The target is a DUF4249 family protein from Maribacter.

Target sequence: MKKIYLLFLVPFLFSFQCEDEIDPLYSSEFYIQNNSSIQLIWLNVDMEEIPIESMSDQFIGVSTDKDFLVPPSKTLAFNAITLYKKERSGDLTMVYLQRPIEDNLWSFDKLSQYEGIYQLIITNASLAP

Starting minibinder: QLSKKIKEAYKYFRPYLDKAIKELKKYEKNDDEDALNAVKDIFKEMVDKFAKSKKDEKHYLRVFKNYYREESGGDDEIFDKFLKKYKKQ

Computed backbone of the complex, before any changes:
Amino acid sequence: MKKIYLLFLVPFLFSFQCEDEIDPLYSSEFYIQNNSSIQLIWLNVDMEEIPIESMSDQFIGVSTDKDFLVPPSKTLAFNAITLYKKERSGDLTMVYLQRPIEDNLWSFDKLSQYEGIYQLIITNASLAP
Amino acid sequence: QLSKKIKEAYKYFRPYLDKAIKELKKYEKNDDEDALNAVKDIFKEMVDKFAKSKKDEKHYLRVFKNYYREESGGDDEIFDKFLKKYKKQ
């Protein structure tokens, strides 16, 4: 009787392990890479002024989905990329705008089947004179 | 090449975020203070292992907020309750 009892528990344990392997969500992370010579100011969806130092990266959002890696043009994390420089006066001058978001302007690195990173690479040539 | 810093942060940072999101969702659903304490402890461990500055910690908090906002449909109230408890220690 005890051995039969244990055999019925084994299938239950395997079922519990299968629940731990829930379907992973596809995750896209979005970054700005400031490869320009100046500090940039990113105005995010919360209206925060986020400095991005020269030669640094800035996380700007994430999207998850059950079916695919969400590209920049389909994310709800942002609908435009707007970058400023801060003048000596403290005033902000717009030096970059991407609206609408265009996927072909972003660099993509697929880390796994379910994980991708999009980077918008900004150089001096990208910025308004 | 994609920054080595970004690749390493994603690989090691993501498991901590996934655990923290799961516990914060449990707190949201059940008002379980043990789950809120678990989020705090998970995040503290991650910061202790990987953060080299307050700037890094602020970055990790921003990333966590964005992941939770995505998973919760834009509810910042629960995240703010975690943040208040996290900042007290």

All structures and outcomes here were computed, and none was confirmed by experiment.

## Step 1: Val63

The first change put lysine in place of Val63, which lay in the binder's third helix against target Phe59. The predicted consequence for complex formation was a loss. No reliable pose emerged, leaving the cause unclear.

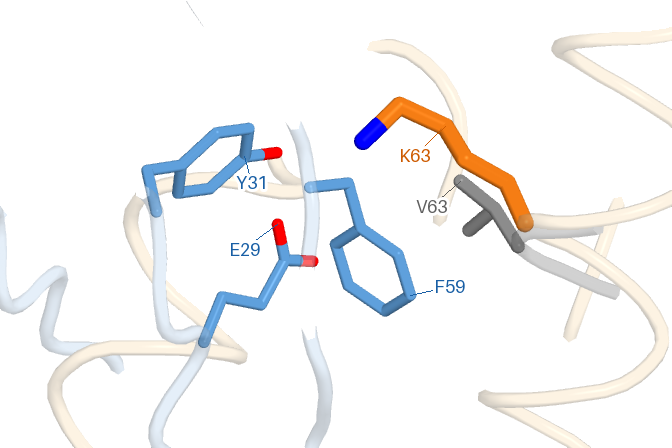
Lysine in place of Val63 near target Glu29, Tyr31 and Phe59, with the old side chain gray, the new orange and target residues blue. Each close-up shows one of several predicted models, with close polar atoms joined by dashes; the text follows the consensus of the predictions, so the two can differ.

## Step 2: Arg14

Isoleucine went in place of Arg14, a first-helix residue that grazed target Ser27. This was expected to leave the binder far less able to bind. The pose became uncertain, perhaps because this spot needs arginine's long, polar reach.

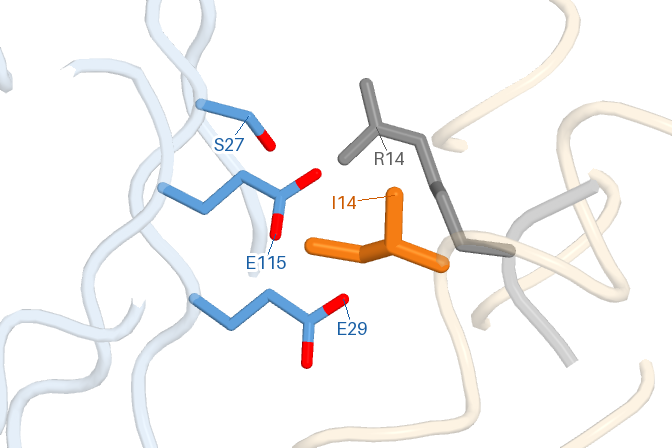
Isoleucine in place of Arg14, with target Ser27, Glu29 and Glu115.

## Step 3: Tyr67, Glu70, Glu71

The third helix took arginine in place of Tyr67, isoleucine in place of Glu70 and arginine in place of Glu71. Tyr67 had hydrogen-bonded to target Ser27 and Glu29, Glu70 had rested on target Ser63 and Thr64, and Glu71 had brushed target Leu25. Predicted affinity fell sharply. No dependable pose remained, and no single change could be blamed.

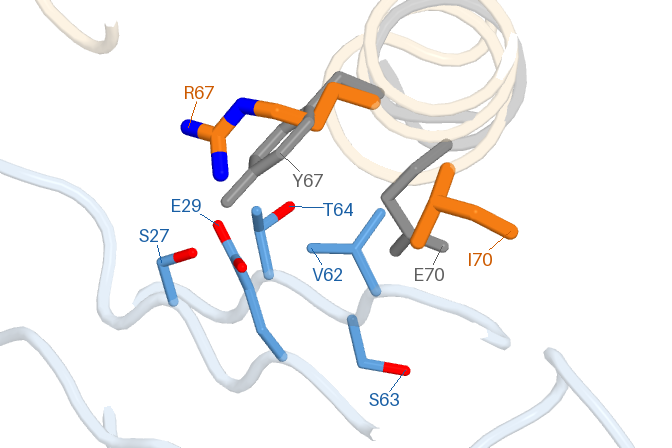
Arginine at 67 and isoleucine at 70, with target Ser27, Glu29 and Thr64.

## Step 4: Tyr10, Arg14

Leucine went in place of Tyr10, which lay against target Glu29, Leu111 and Glu115, and lysine in place of the lightly engaged Arg14. The mutant was predicted to bind far less avidly than the baseline, the best design so far. Its placement was unresolved; both shorter side chains may have fallen short of their partners.

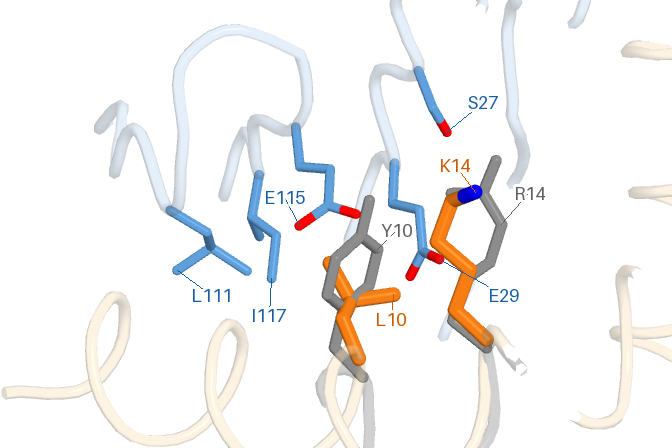
Leucine at 10 and lysine at 14, with target Ser27, Leu111 and Glu115.

## Step 5: His59

Glutamine went in place of His59, a third-helix residue just within reach of target Phe59. Computed affinity came out far behind the baseline. The variant had no settled pose, and so faint a contact hardly explains the drop.

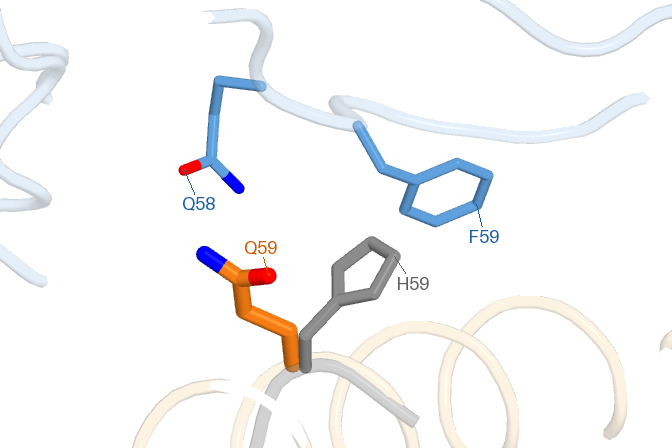
Glutamine in place of His59, with target Gln58 and Phe59.

## Step 6: Ile6, His59, Glu70

This step put lysine in place of Ile6, glutamine in place of His59 and alanine in place of Glu70. Ile6, in the first helix, had leaned on target Tyr31 and Asp57, His59 had grazed target Phe59, and Glu70 had lain on target Ser63 and Thr64. The predicted result was a gain, making this the new baseline.

Lys6 formed a salt bridge with target Asp57, and Gln59 a hydrogen bond with target Gln58. Ala70 sat against target Val62, its backbone hydrogen-bonded to target Thr64. Adding a positive charge and removing a negative one plausibly suited this acidic surface. Since glutamine alone had fared badly, the gain apparently needed at least one of the other changes.

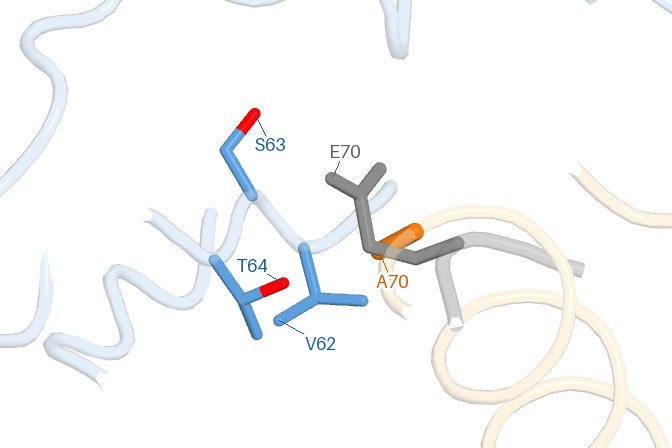
Alanine in place of Glu70, with target Val62, Ser63 and Thr64.

## Step 7: Arg14

Phenylalanine went in place of Arg14, which now skimmed target Ser27 and Glu115. The binder was modelled as much less able to bind, with no clear pose. Like isoleucine, phenylalanine offers neither charge nor hydrogen bonds to these polar neighbors, a likely drawback.

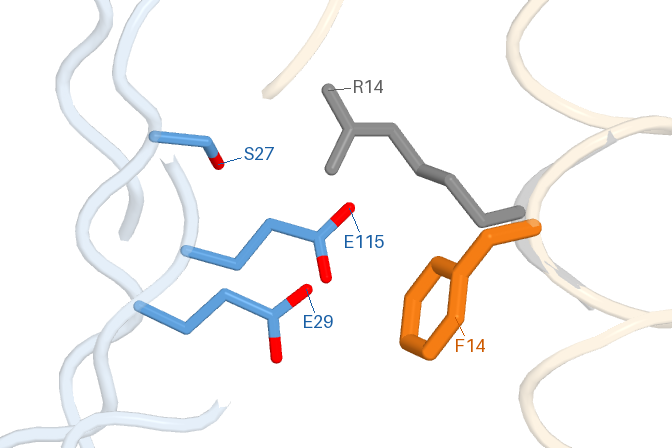
Phenylalanine in place of Arg14, with target Ser27, Glu29 and Glu115.

## Step 8: Lys22, Tyr67, Glu71

Aspartate went in place of Lys22, phenylalanine in place of Tyr67 and arginine in place of Glu71. Lys22 had no lasting partner, Tyr67 hydrogen-bonded to target Ser27 and Glu29, and Glu71 rested on target Leu25 and Thr64. Predicted affinity decreased steeply, and the pose was uncertain. Losing tyrosine's hydroxyl may have mattered, though that change was not isolated.

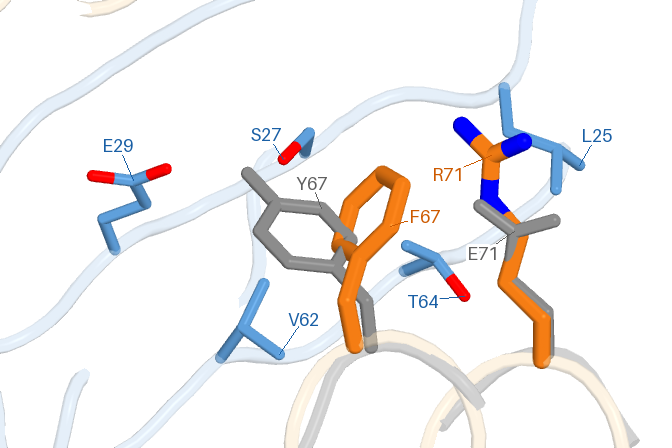
Phenylalanine at 67 and arginine at 71, with target Leu25, Ser27 and Glu29.

## Step 9: Leu2, Lys7

Methionine went in place of Leu2, in the opening loop against target Gln119, and leucine in place of Lys7, which bridged from the first helix to target Asp109. The mutant was expected to bind much less avidly than the baseline. It found no convincing pose. Leucine cannot keep the salt bridge, but methionine may also have contributed.

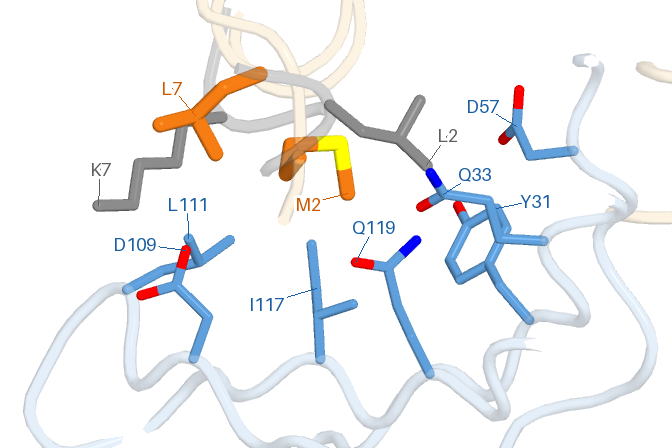
Methionine at 2 and leucine at 7, with target Asp109 and Gln119.

## Step 10: Leu2, Ala70

Isoleucine went in place of Leu2, beside target Gln119, and glutamate in place of Ala70, beside target Val62 and Thr64. Predicted affinity finished far behind the baseline, without a trustworthy pose. The restored negative charge or isoleucine's different branching could have been responsible.

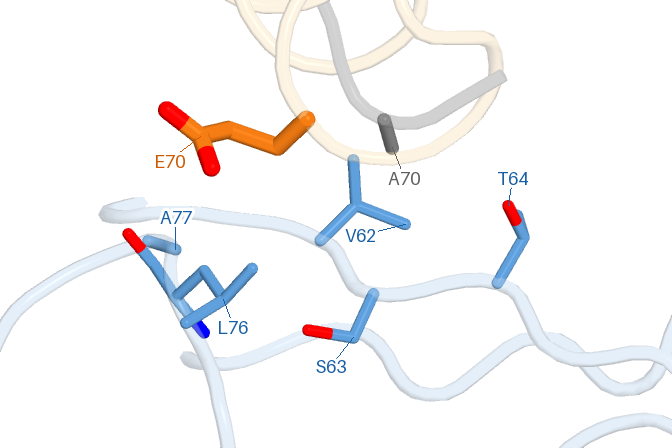
Glutamate in place of Ala70, with target Val62, Ser63 and Thr64.

## Step 11: Arg69

Lysine went in place of Arg69, which reached from the third helix to pair with Asp46 in a target loop. The computed effect on complex formation was a large loss, and the pose became unreliable. The charge was unchanged, suggesting that arginine's length or forked hydrogen-bonding tip mattered.

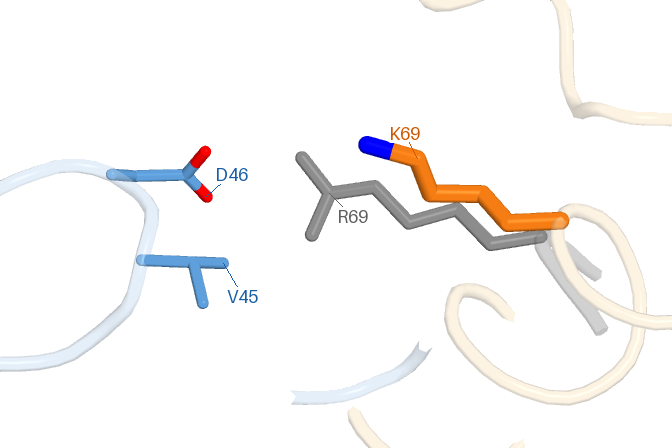
Lysine in place of Arg69, with target Val45 and Asp46.

## Step 12: Lys7, Lys55, Lys65

Glutamate went in place of Lys7, proline in place of Lys55 and arginine in place of Lys65. Lys7 had paired with target Asp109 and Lys65 with target Asp46, while Lys55 had no regular partner. The variant was predicted to be about as able to bind, and the baseline stayed.

The binder shifted. Glu7 landed near the like charge of target Glu29, Arg65 kept the bridge and Pro55 stayed clear. Binder Lys6 traded target Asp57 for Glu29, perhaps offsetting the repulsion.

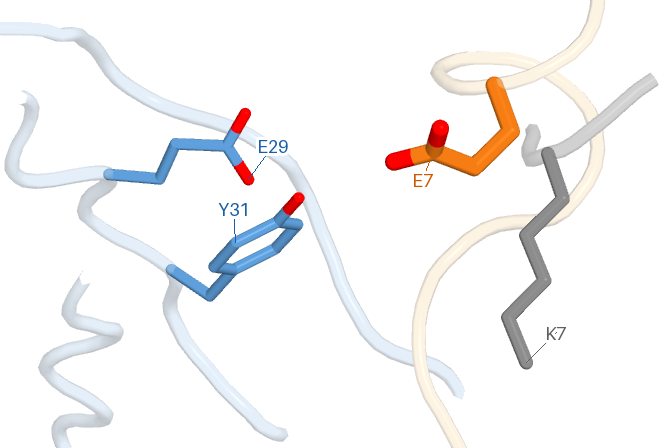
Glutamate in place of Lys7, with target Glu29 and Tyr31.

## Step 13: Val63

Lysine went in place of Val63 again, where valine still rested on target Phe59. Predicted affinity increased, and this became the baseline.

Lys63 kept the Phe59 contact while adding a salt bridge to target Glu29 and a hydrogen bond to target Tyr31. Its hydrocarbon stem and charged tip appear well matched to this mixed patch. Binder Arg14 also took over from Tyr67 in hydrogen-bonding to target Ser27. The same change had lost in step 1, so its value seemingly depended on the changes from step 6.

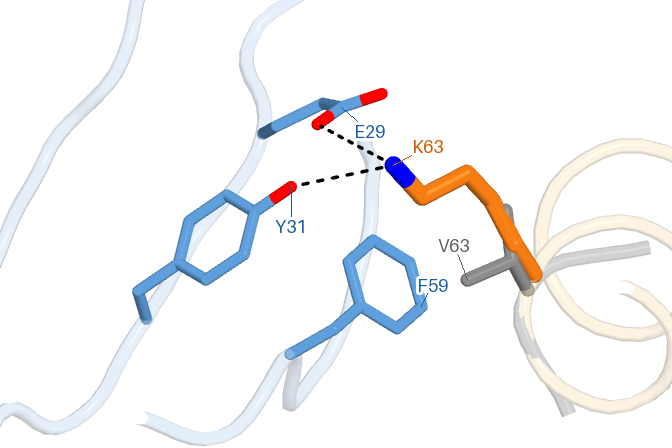
Lysine in place of Val63, with target Glu29, Tyr31 and Phe59.

## Step 14: Arg62, Asn66

The third helix received phenylalanine in place of Arg62, which lay on target Ile50, and aspartate in place of Asn66, which lay on target Phe59. The mutant was predicted to bind far less avidly, with no firm pose. Both changes made the binder more negative, probably a poor match for the acidic target.

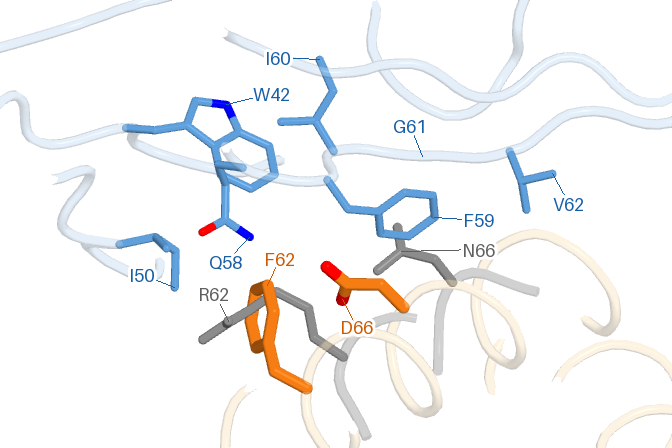
Phenylalanine at 62 and aspartate at 66, with target Ile50 and Phe59.

## Step 15: Leu2, Gln59, Arg69

Phenylalanine went in place of Leu2, valine in place of Gln59 and lysine in place of Arg69. The old residues had touched target Ile117, hydrogen-bonded to target Gln58 and bridged to target Asp46, respectively. Computed affinity came out far behind the baseline.

In a shifted pose, Phe2 spread across target Tyr31, Ile117 and Gln119, but Val59 and Lys69 lost steady contact. Binder Lys65 also let go of target Asp46. The lost polar contacts probably outweighed the extra packing.

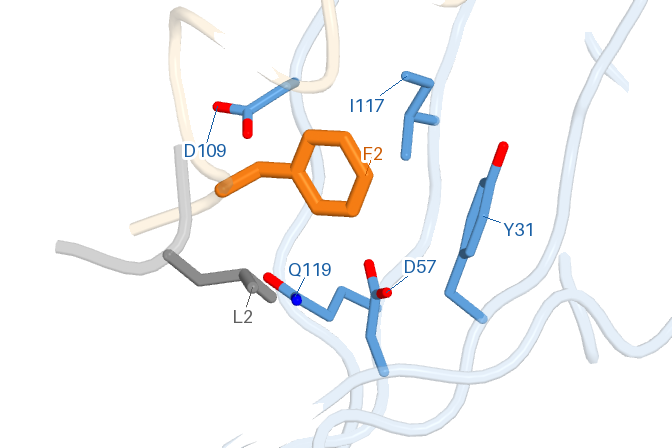
Phenylalanine in place of Leu2, with target Tyr31, Ile117 and Gln119.

## Step 16: Lys22, Lys63, Arg69

Glutamine went in place of Lys22, methionine in place of Lys63 and leucine in place of Arg69. These had formed salt bridges with target Asp20, Glu29 and Asp46, respectively. The predicted consequence was a heavy loss, with no credible pose. Neutral side chains cannot keep those bridges, though their separate costs are unknown.

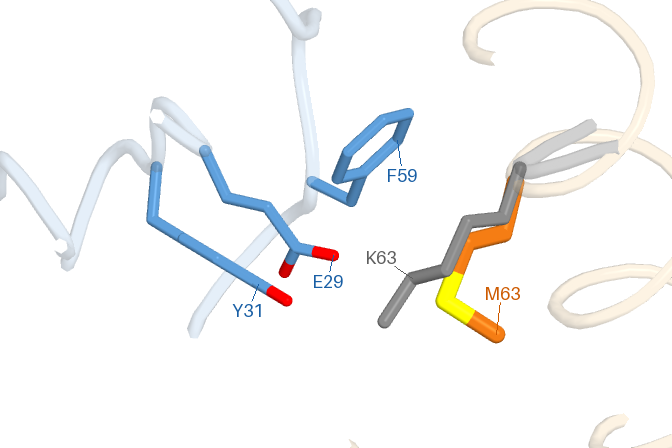
Methionine in place of Lys63, with target Glu29, Tyr31 and Phe59.

## Step 17: Lys6, Asn66, Ala70

Valine went in place of Lys6, alanine in place of Asn66 and isoleucine in place of Ala70. Lys6 had paired with target Asp57, Asn66 had rested on target Phe59, and Ala70 had skimmed target Val62 and Thr64. The binder was expected to be roughly as able to bind, so the baseline stood.

Val6 nestled against target Tyr31 and Ile117, Ala66 still touched target Phe59, and Ile70 met target Val62 and Ser63. This packing may have made up for the salt bridges lost from binder Lys6 and Lys65.

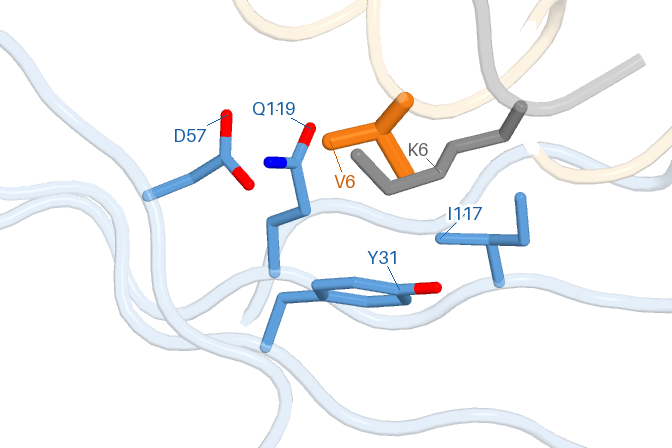
Valine in place of Lys6, with target Tyr31, Asp57 and Ile117.

## Step 18: Gln1, Phe64

Serine went in place of Gln1, at the binder's tip, and isoleucine in place of Phe64, in the third helix. Neither old residue had steadily touched the target. Predicted affinity rose, giving a new baseline.

Ser1 only brushed target Ser107, Asp109 and Gln119, and Ile64 stayed out of contact. Elsewhere, binder Lys7, Tyr10 and Gln59 gained packing against target Asp109, Ile117 and Phe59, respectively. The helices may have seated better, but neither change can be credited alone.

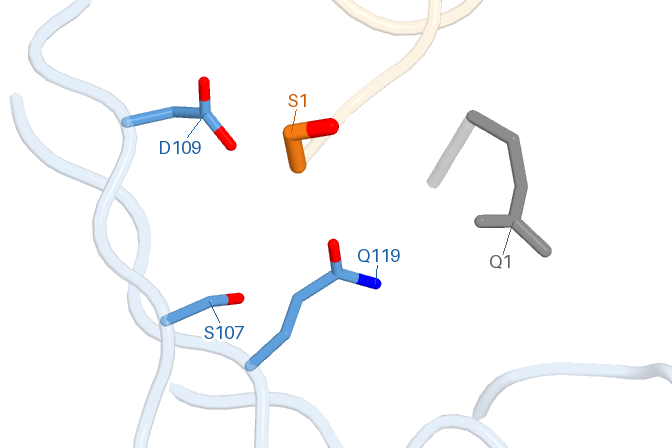
Serine in place of Gln1, with target Ser107, Asp109 and Gln119.

## Step 19: Arg14, Ala70

Phenylalanine went in place of Arg14, now hydrogen-bonded to target Ser27 and paired with target Glu115, and glutamate in place of Ala70, which grazed target Val62 through Thr64. The mutant was predicted to bind far less avidly than the baseline. Its pose was unresolved, and step 7 suggests that losing arginine could have sufficed.

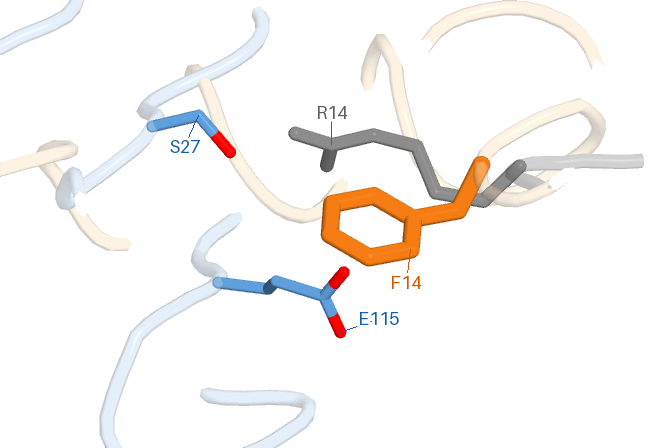
Phenylalanine in place of Arg14, with target Ser27 and Glu115.

## The resulting design

The best design came from step 18 and carried Ser1, Lys6, Gln59, Lys63, Ile64 and Ala70. It was predicted to bind far better than the start, through a confidently modelled interface.

Final sequence: SLSKKKKEAYKYFRPYLDKAIKELKKYEKNDDEDALNAVKDIFKEMVDKFAKSKKDEKQYLRKIKNYYRAESGGDDEIFDKFLKKYKKQ

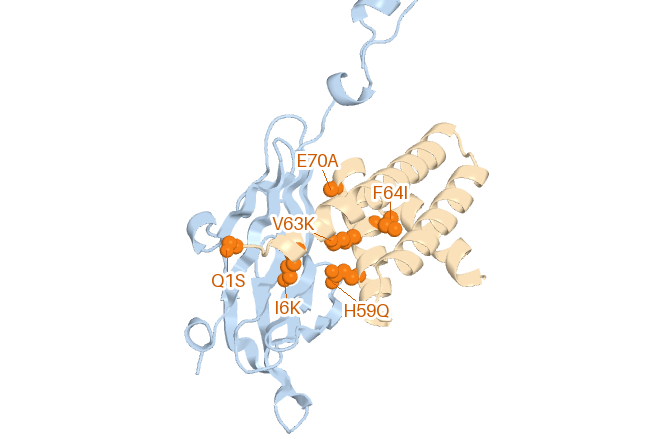
The final complex, with the target pale blue, the binder pale orange and side chains that differ from the start as orange spheres.

## What this target wants

The predictions favor long, positive side chains facing the target's acids. Binder Lys6 met target Asp57, Lys7 met Asp109, Arg14 met Glu115, Arg62 met Glu48, Lys63 met Glu29, and Lys65 and Arg69 shared Asp46. The evidence was firmest for arginine at 14 and 69, and for lysine at 63 once the step 6 changes were present. Positions 6 and 7 accepted other residues in some combinations.

They also favor close packing along the target's strands: binder Leu2 and Tyr10 around target Ile117, Gln59, Lys63 and Asn66 around target Phe59, and Tyr67 against target Val62, with its hydroxyl available to target Glu29. Uncharged alanine or isoleucine was accommodated at binder position 70.

The predictions argue against hydrophobic residues at binder position 14 and even lysine at 69. More tentatively, since these changes never came alone, they discourage acids at 66 and 70 and replacing either Tyr10 or Tyr67.